User: One residue stands out at this site: an arginine at the end of a target helix, followed directly by a glycine and a cysteine. I want to learn what a nanobody needs to sit on it. The target is a tyrosine-specific protein phosphatase domain-containing protein from bacteria, perhaps one domain of it.
Target sequence: MNYRKTNNKPDTVFEVENDRFFAGGYPYNPGAKDRCEVLAYLLDKGIDAFIDLTEEDELVHYEKFLPAGVTGAKRVQYIRFEIEDYSVCDKETMRKIIAKINGFLESGLKVYLHSRGGVGRTGLVIGCWLKSRGCTFDDAIKIMAEMFKETAASAYTTLPDNKIQIDFIKNYS
Starting nanobody: QVQLQESGGGLVQPGGSLRLSCAASGSISSIYLLGWYRQPPGKQREWVATISRSGKAGYADSVKGRFAISRDNAKNTVYLQMNDLKPEDTAVYYCNAFMVRRNSWGQGTQVTVSS

A model of the two together, with the target as the first chain:
Amino acid sequence: MNYRKTNNKPDTVFEVENDRFFAGGYPYNPGAKDRCEVLAYLLDKGIDAFIDLTEEDELVHYEKFLPAGVTGAKRVQYIRFEIEDYSVCDKETMRKIIAKINGFLESGLKVYLHSRGGVGRTGLVIGCWLKSRGCTFDDAIKIMAEMFKETAASAYTTLPDNKIQIDFIKNYS
Amino acid sequence: QVQLQESGGGLVQPGGSLRLSCAASGSISSIYLLGWYRQPPGKQREWVATISRSGKAGYADSVKGRFAISRDNAKNTVYLQMNDLKPEDTAVYYCNAFMVRRNSWGQGTQVTVSS
Repeated sequence: MNYRKTNNKPDTVFEVENDRFFAGGYPYNPGAKDRCEVLAYLLDKGIDAFIDLTEEDELVHYEKFLPAGVTGAKRVQYIRFEIEDYSVCDKETMRKIIAKINGFLESGLKVYLHSRGGVGRTGLVIGCWLKSRGCTFDDAIKIMAEMFKETAASAYTTLPDNKIQIDFIKNYS
Repeated sequence: QVQLQESGGGLVQPGGSLRLSCAASGSISSIYLLGWYRQPPGKQREWVATISRSGKAGYADSVKGRFAISRDNAKNTVYLQMNDLKPEDTAVYYCNAFMVRRNSWGQGTQVTVSS
């Protein structure tokens, strides 16, 4: 796929760990004039691994457009962990997601974690990841609010924006 | 600004123990997590353990059960007790202070596990 490189950070993308761990919304918009704008930005930033929290049938797939690692080209990894929109997963699944994030980071890979909007399911995972690092619930909420200020959505919602997801983070151990 | 000073590295035989210390100074109220990363030879820096001011800790799977992080809030110092050390633990260990917009890093202290 050919796409035009962009230097402007999309207003749906934020950094969880500077220049290592990115998060946000779905990076492909088939209804837009530049459908690959976000994807192109992320690849230019050197994202090595995409973790997709959307359900299989939720959105038009983009992973086929990622570099496949043929002859001298960098391979970009993709994995899906389905979480129903506006919902949570079980704790076992959350531990697997967090282990995958950490495994990619420890391998020196840059990671993009996303859902549809980059708010609910994305916030759910980031909150639990912060708690696994030793953050209290209150600090995790403060940290997420600060990270999320980079996005347009922070003007009208929070990371995450759903009580069930917030309660899951609060009780995650 | 936050300044970090590591100490306690050295050479130890497999199965041995070391205790690292990191003293934080400066704008320490902005620190959410204080802790340790390590960079093995020829590899990228990887997370080891972090601890909040409340004493809650997180550990990388590779060190759980062998390493213990603790914090002295009065001295603004974090300690990493490393037990049952293995050759794979050989690395430069960096103290890290996590503040949302900016991390601060120490200069690093070498840990070498070798017969």
What does the starting pose look like?

Expert: Everything here, poses and binding effects alike, comes from computation; nobody has measured any of it at the bench. Numbering runs sequentially along each chain. The arginine is the target's R133, followed by G134 and C135. In the starting model, the binder's L33 (CDR1) lies against all three, the side chains of T50 and S52 (CDR2) hydrogen-bond to the backbone of R133 and G134, and framework Y37 hydrogen-bonds to R133. Nearby, Y32 (CDR1) covers the target's D139 and I143, while F98 and V100 (CDR3) meet the helix carrying I143, E146 and M147.

User: Start with CDR2. Is S52T an upgrade?

Expert: No, a downgrade, and a large one by prediction. S52 hydrogen-bonds through its side chain to the backbone of the target's G134. With T52, the model settles on no trustworthy arrangement, so there is no new contact to read. Threonine keeps the hydroxyl but adds a methyl group, so a likely reason is that the extra bulk is unwelcome. The working design keeps S52.

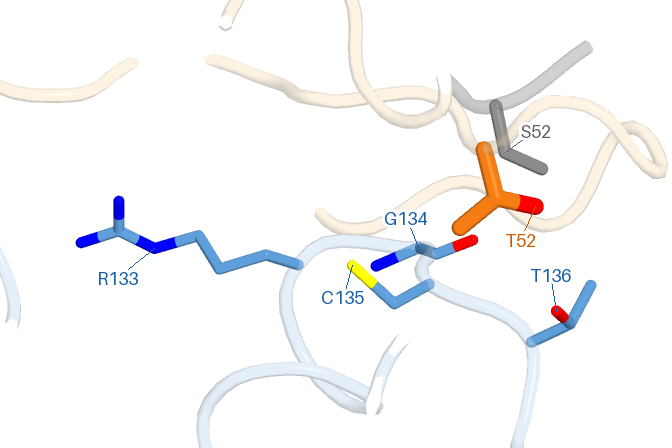
S52T, with the old side chain in gray, the new one in orange and the target's R133, G134, C135 and T136 in blue, the mutant being laid onto the earlier pose. Each close-up shows one of several predicted models, with close polar atoms joined by dashes; the text goes by what most predictions agree on, which may be fewer bonds.

User: Predict the outcome of Y59W, also in CDR2, on complex formation with the target.

Expert: Complex formation is predicted to be favoured. The contacts don't say why: Y59 only grazes the target's S132, and W59 does the same. Tryptophan is a larger aromatic, but nothing in the model shows that extra surface being used against the target. The working design now carries W59.

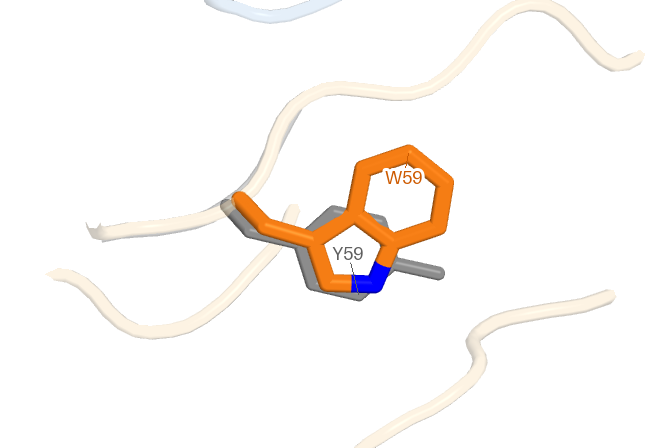
Y59W, where no target residue is close enough to be drawn.

User: Back to the residue that bonds to the arginine's backbone. Is binding better after T50I, or not?

Expert: Not. It's much worse, by prediction. T50 uses its side chain to hydrogen-bond to the backbone of the target's R133. Isoleucine is similar in size but has no polar group, so it cannot make that bond, which probably accounts for much of the loss. The I50 mutant gives no dependable pose, and T50 stays.

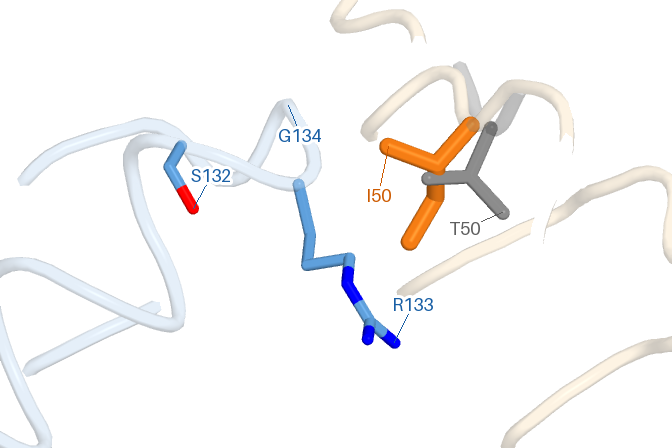
T50I, with the target's S132, R133 and G134, the mutant being laid onto the earlier pose.

User: Now CDR1. Is L33I an upgrade?

Expert: No, it's predicted to be a large downgrade. L33 rests on the target's R133, G134 and C135. Isoleucine has the same atoms arranged differently, branching nearer the backbone, and the model no longer places the binder with any certainty. Since greasiness is preserved, the side chain's shape may be what matters. L33 stays in the working design.

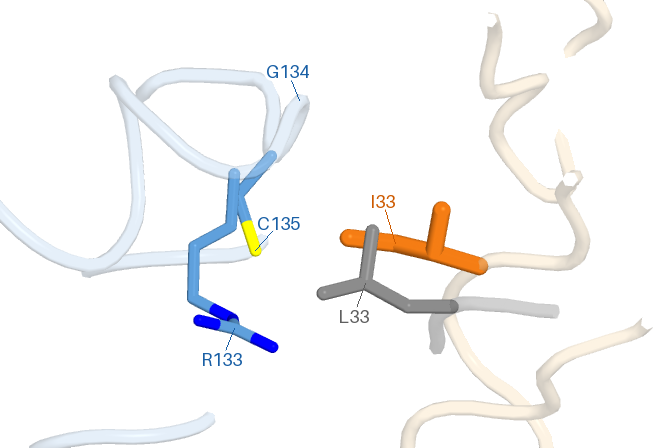
L33I, beside the target's R133, G134 and C135.

User: Predict the outcome of K56Q, in CDR2, on complex formation.

Expert: Complex formation is predicted to be favoured. K56 touches the target's G134 and T136, and Q56 touches the same two. The substitution removes a positive charge close to R133, which may ease some repulsion. R101 in CDR3 also shifts in the model: it now lies against the target's E15 and V16, and its hydrogen bond with N18 runs backbone to backbone. The working design now carries Q56 as well as W59.

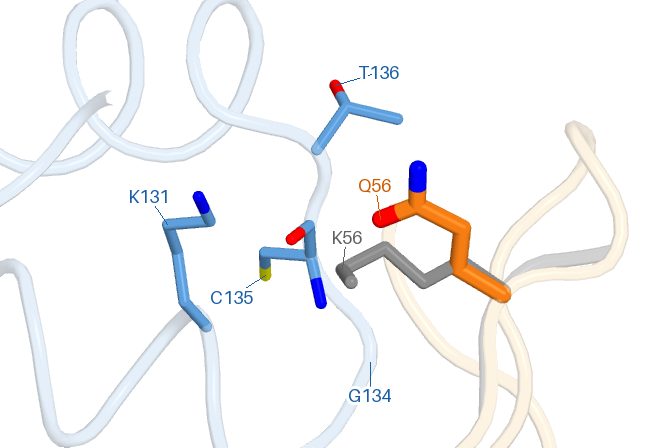
K56Q, near the target's K131, G134, C135 and T136.

User: Position 50 again, this time with a charge. Is binding better after T50K, or not?

Expert: Not. The prediction is far worse. T50's hydrogen bond to the backbone of R133 is again the contact at stake, and again no reliable pose replaces it. Lysine can hydrogen-bond, unlike isoleucine, but it is long and positively charged, a poor match for a spot beside an arginine. T50 remains.

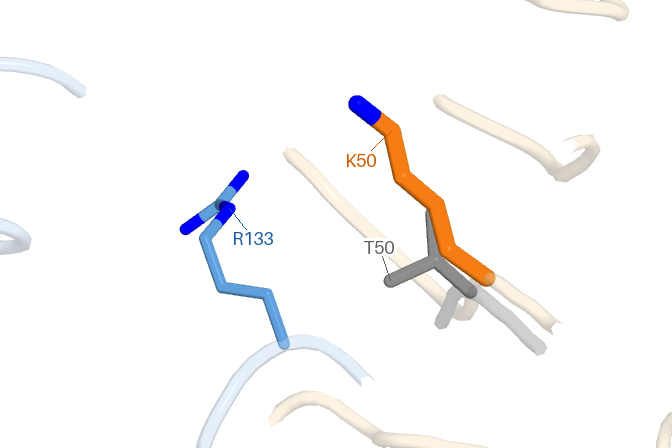
T50K, facing the target's R133.

User: Is G58D, further along CDR2, an upgrade?

Expert: No, a downgrade, with a large predicted loss. G58 merely skims the target's S132, R133 and G134, and D58 holds no lasting contact at all. The damage shows elsewhere. Y37 loses its hydrogen bond to R133, and Q44 and E46 come away from G108 and E106. In exchange, the binder's R53 forms a salt bridge with D139 but sits near the like-charged K142, and F98 moves onto R133. Perhaps a charged side chain where glycine had none pushes the binder into a poorer pose. G58 stays.

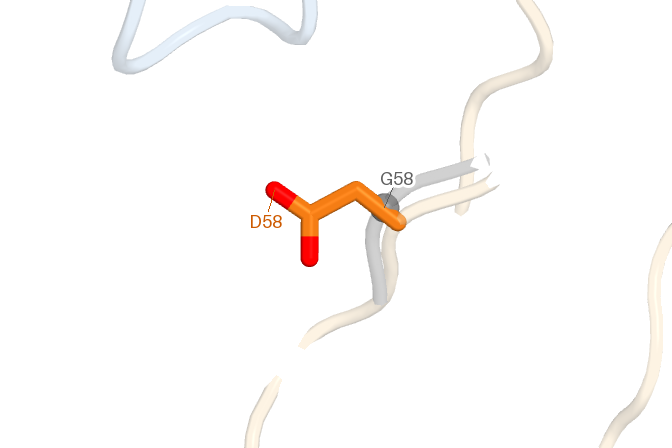
G58D, with the old binder laid onto the new pose and no target residue close enough to be drawn.

User: Predict the outcome of R101G, in CDR3, on complex formation.

Expert: Complex formation is predicted to be strongly disfavoured. R101 touches the target's E15, V16 and M147, its side chain hydrogen-bonds to the backbone of E146, and its own backbone bonds with that of N18. G101 just grazes N18. Y37 picks up a hydrogen bond to E17 and V100 reaches M147, but these don't appear to compensate. Glycine has no side chain, so it gives up both the reach and the positive charge that suit this acidic edge. R101 stays.

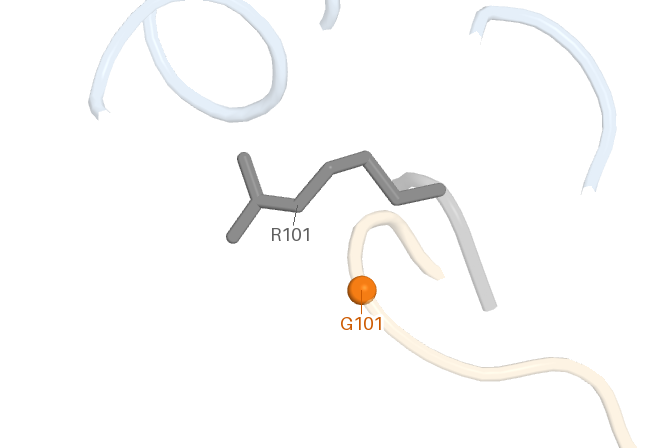
R101G, with the old binder laid onto the new pose and no target residue close enough to be drawn.

User: The working design has changed since S52T was first tried. Is binding better after S52T now, or not?

Expert: Not. It's predicted to be far worse in this background too. This time the contacts can be read: S52's hydrogen bond to the backbone of G134 is gone, and T52 only brushes G134, T136 and D139. Q44 and E46 lose G108 and E106, and R101 leaves V16, though it gains a hydrogen bond to the backbone of M147. The added methyl group again looks like the likeliest culprit. S52 stays.

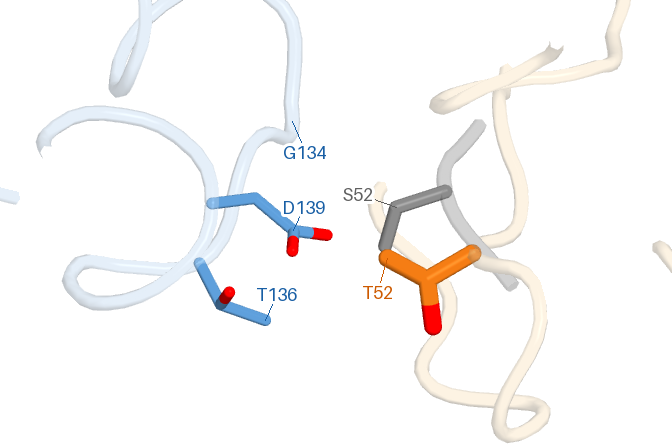
S52T in the updated working design, near the target's G134, T136 and D139.

User: Is S52I an upgrade, then?

Expert: No, another large downgrade in the predictions. Isoleucine is bulkier than serine and has no hydroxyl, so the bond to G134's backbone cannot form. The model finds no convincing placement for the mutant. Both the bulk and the missing polar group could contribute, and S52 is kept.

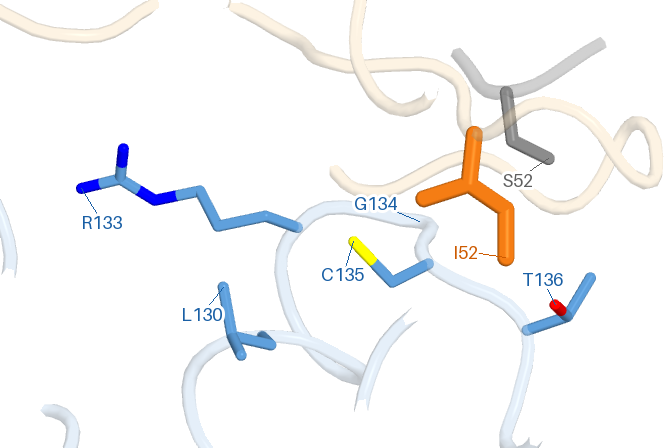
S52I, with the target's L130, R133, G134, C135 and T136, the mutant being laid onto the earlier pose.

User: Predict the outcome of L33E on complex formation. The target does offer an arginine there.

Expert: Complex formation is predicted to be strongly disfavoured. L33's contacts with R133, G134 and C135 are not replaced by anything the model is sure of. Opposite charge alone evidently doesn't rescue the position; burying glutamate's charge where leucine packs is probably costly. The working design keeps L33.

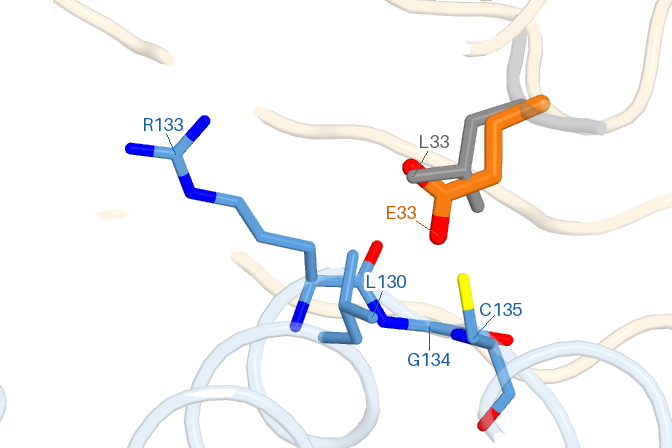
L33E, with the target's L130, R133, G134 and C135, the mutant being laid onto the earlier pose.

User: Over to CDR3. Is binding better after F98M, or not?

Expert: Better, yes, by prediction. F98 lies against the target's L130 and I143, while M98 keeps only L130. Elsewhere, the backbone of framework W47 gains a hydrogen bond to E106. Methionine is greasy but more flexible than phenylalanine, which may let the binder settle slightly differently, though the contacts don't prove it. The working design now carries M98, Q56 and W59.

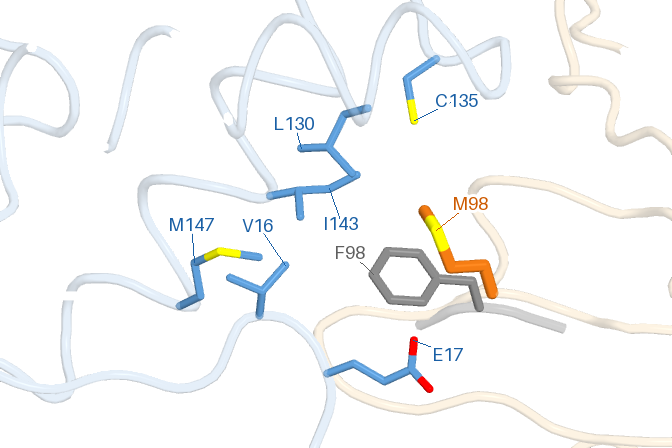
F98M, among the target's V16, E17, L130, C135, I143 and M147.

User: Is Y32D, in CDR1, an upgrade?

Expert: No, a downgrade, and the predicted drop is large. Y32 lies over the target's D139 and I143. Aspartate loses the aromatic ring that covers I143 and puts a negative charge near D139, which is negative too, so repulsion is a reasonable suspect. No trustworthy pose emerges, and Y32 stays.

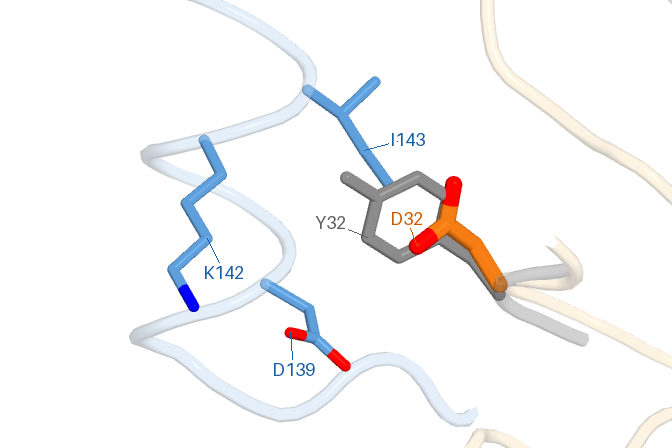
Y32D, facing the target's D139, K142 and I143, the mutant being laid onto the earlier pose.

User: Predict the outcome of V100N, in CDR3, on complex formation.

Expert: Complex formation is predicted to be strongly disfavoured. V100 nestles against the target's I143 and E146. Asparagine is about as small but polar, so it is likely a poor partner for the greasy I143. The model cannot place the mutant with confidence, and V100 is retained.

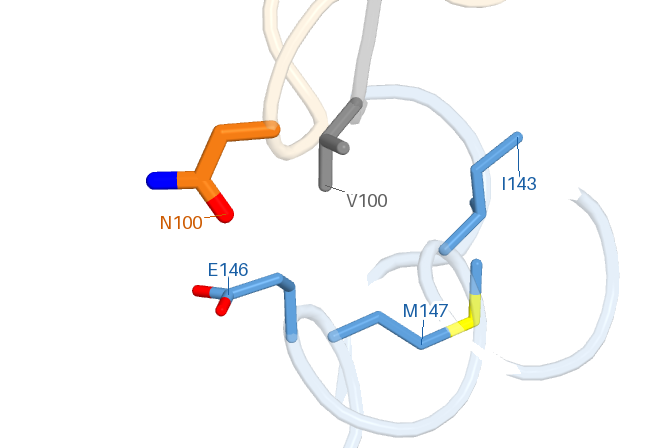
V100N, beside the target's I143, E146 and M147.

User: Is binding better after I51T, between the two CDR2 residues that bond to the target's backbone?

Expert: Not better; the prediction is essentially unchanged. I51 only skirts the target's R133, and so does T51. Q56 regains contact with G134, without visible benefit. With so little touching the target here, a small change in effect makes sense. The working design keeps I51.

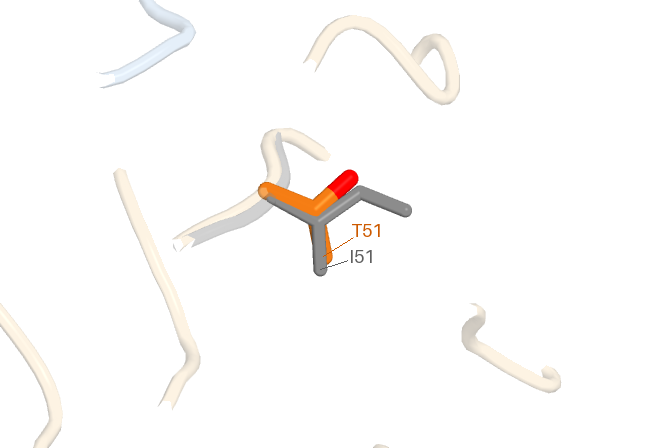
I51T, where no target residue is close enough to be drawn.

User: Is S52R an upgrade?

Expert: No, a large downgrade, as predicted. S52's side-chain bond to the backbone of G134 is lost, and no dependable pose takes its place. Arginine is far larger than serine and brings a positive charge close to R133, so both size and charge may count against it. S52 stays.

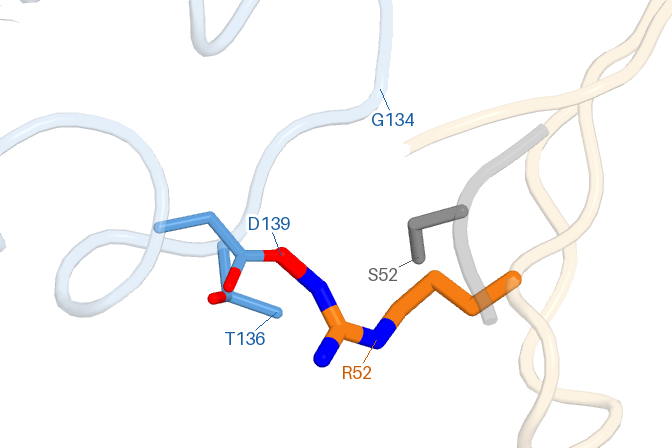
S52R, near the target's G134, T136 and D139.

User: Where does that leave the working design?

Expert: The best design carries Y59W/K56Q/F98M and is predicted to bind far better than the starting nanobody.
Final design: QVQLQESGGGLVQPGGSLRLSCAASGSISSIYLLGWYRQPPGKQREWVATISRSGQAGWADSVKGRFAISRDNAKNTVYLQMNDLKPEDTAVYYCNAMMVRRNSWGQGTQVTVSS

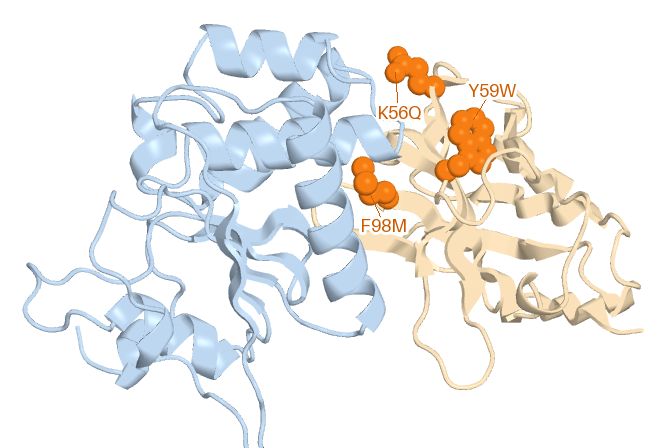
The whole final complex, with the target in pale blue, the binder in pale orange and the side chains that differ from the start as orange spheres.

User: So what does this target want from a binder?

Expert: Around R133 and G134, the predictions favor a close, small-scale fit. Position 52 wants serine: threonine, isoleucine and arginine all lose heavily, so keep it small and able to hydrogen-bond to G134's backbone. Position 50 wants threonine, bonding to R133's backbone; neither a greasy isoleucine nor a long, charged lysine serves. Position 33 wants leucine itself, since even isoleucine fails, as does glutamate. Position 58 is best left as glycine, at least rather than aspartate.

Along the helix with D139, I143 and E146, the predictions favor an aromatic tyrosine at 32, not a negative charge, and a small greasy valine at 100, not a polar asparagine. At 98, methionine is preferred to phenylalanine, for reasons the contacts leave open.

At the acidic edge, position 101 wants a long, positive side chain. In the final model, R101 touches E15, N18 and M147, bonds to the backbones of N18 and E146, and forms a salt bridge with E150. Glycine there gives up nearly all of this.

At the margins, glutamine beats lysine at 56, perhaps because it adds no positive charge near R133. Tryptophan beats tyrosine at 59 without a visible cause, and position 51 tolerates threonine. Framework residues Y37, Q44, E46 and W47 also touch the target in the final model, but no substitution tests them, so their importance remains open.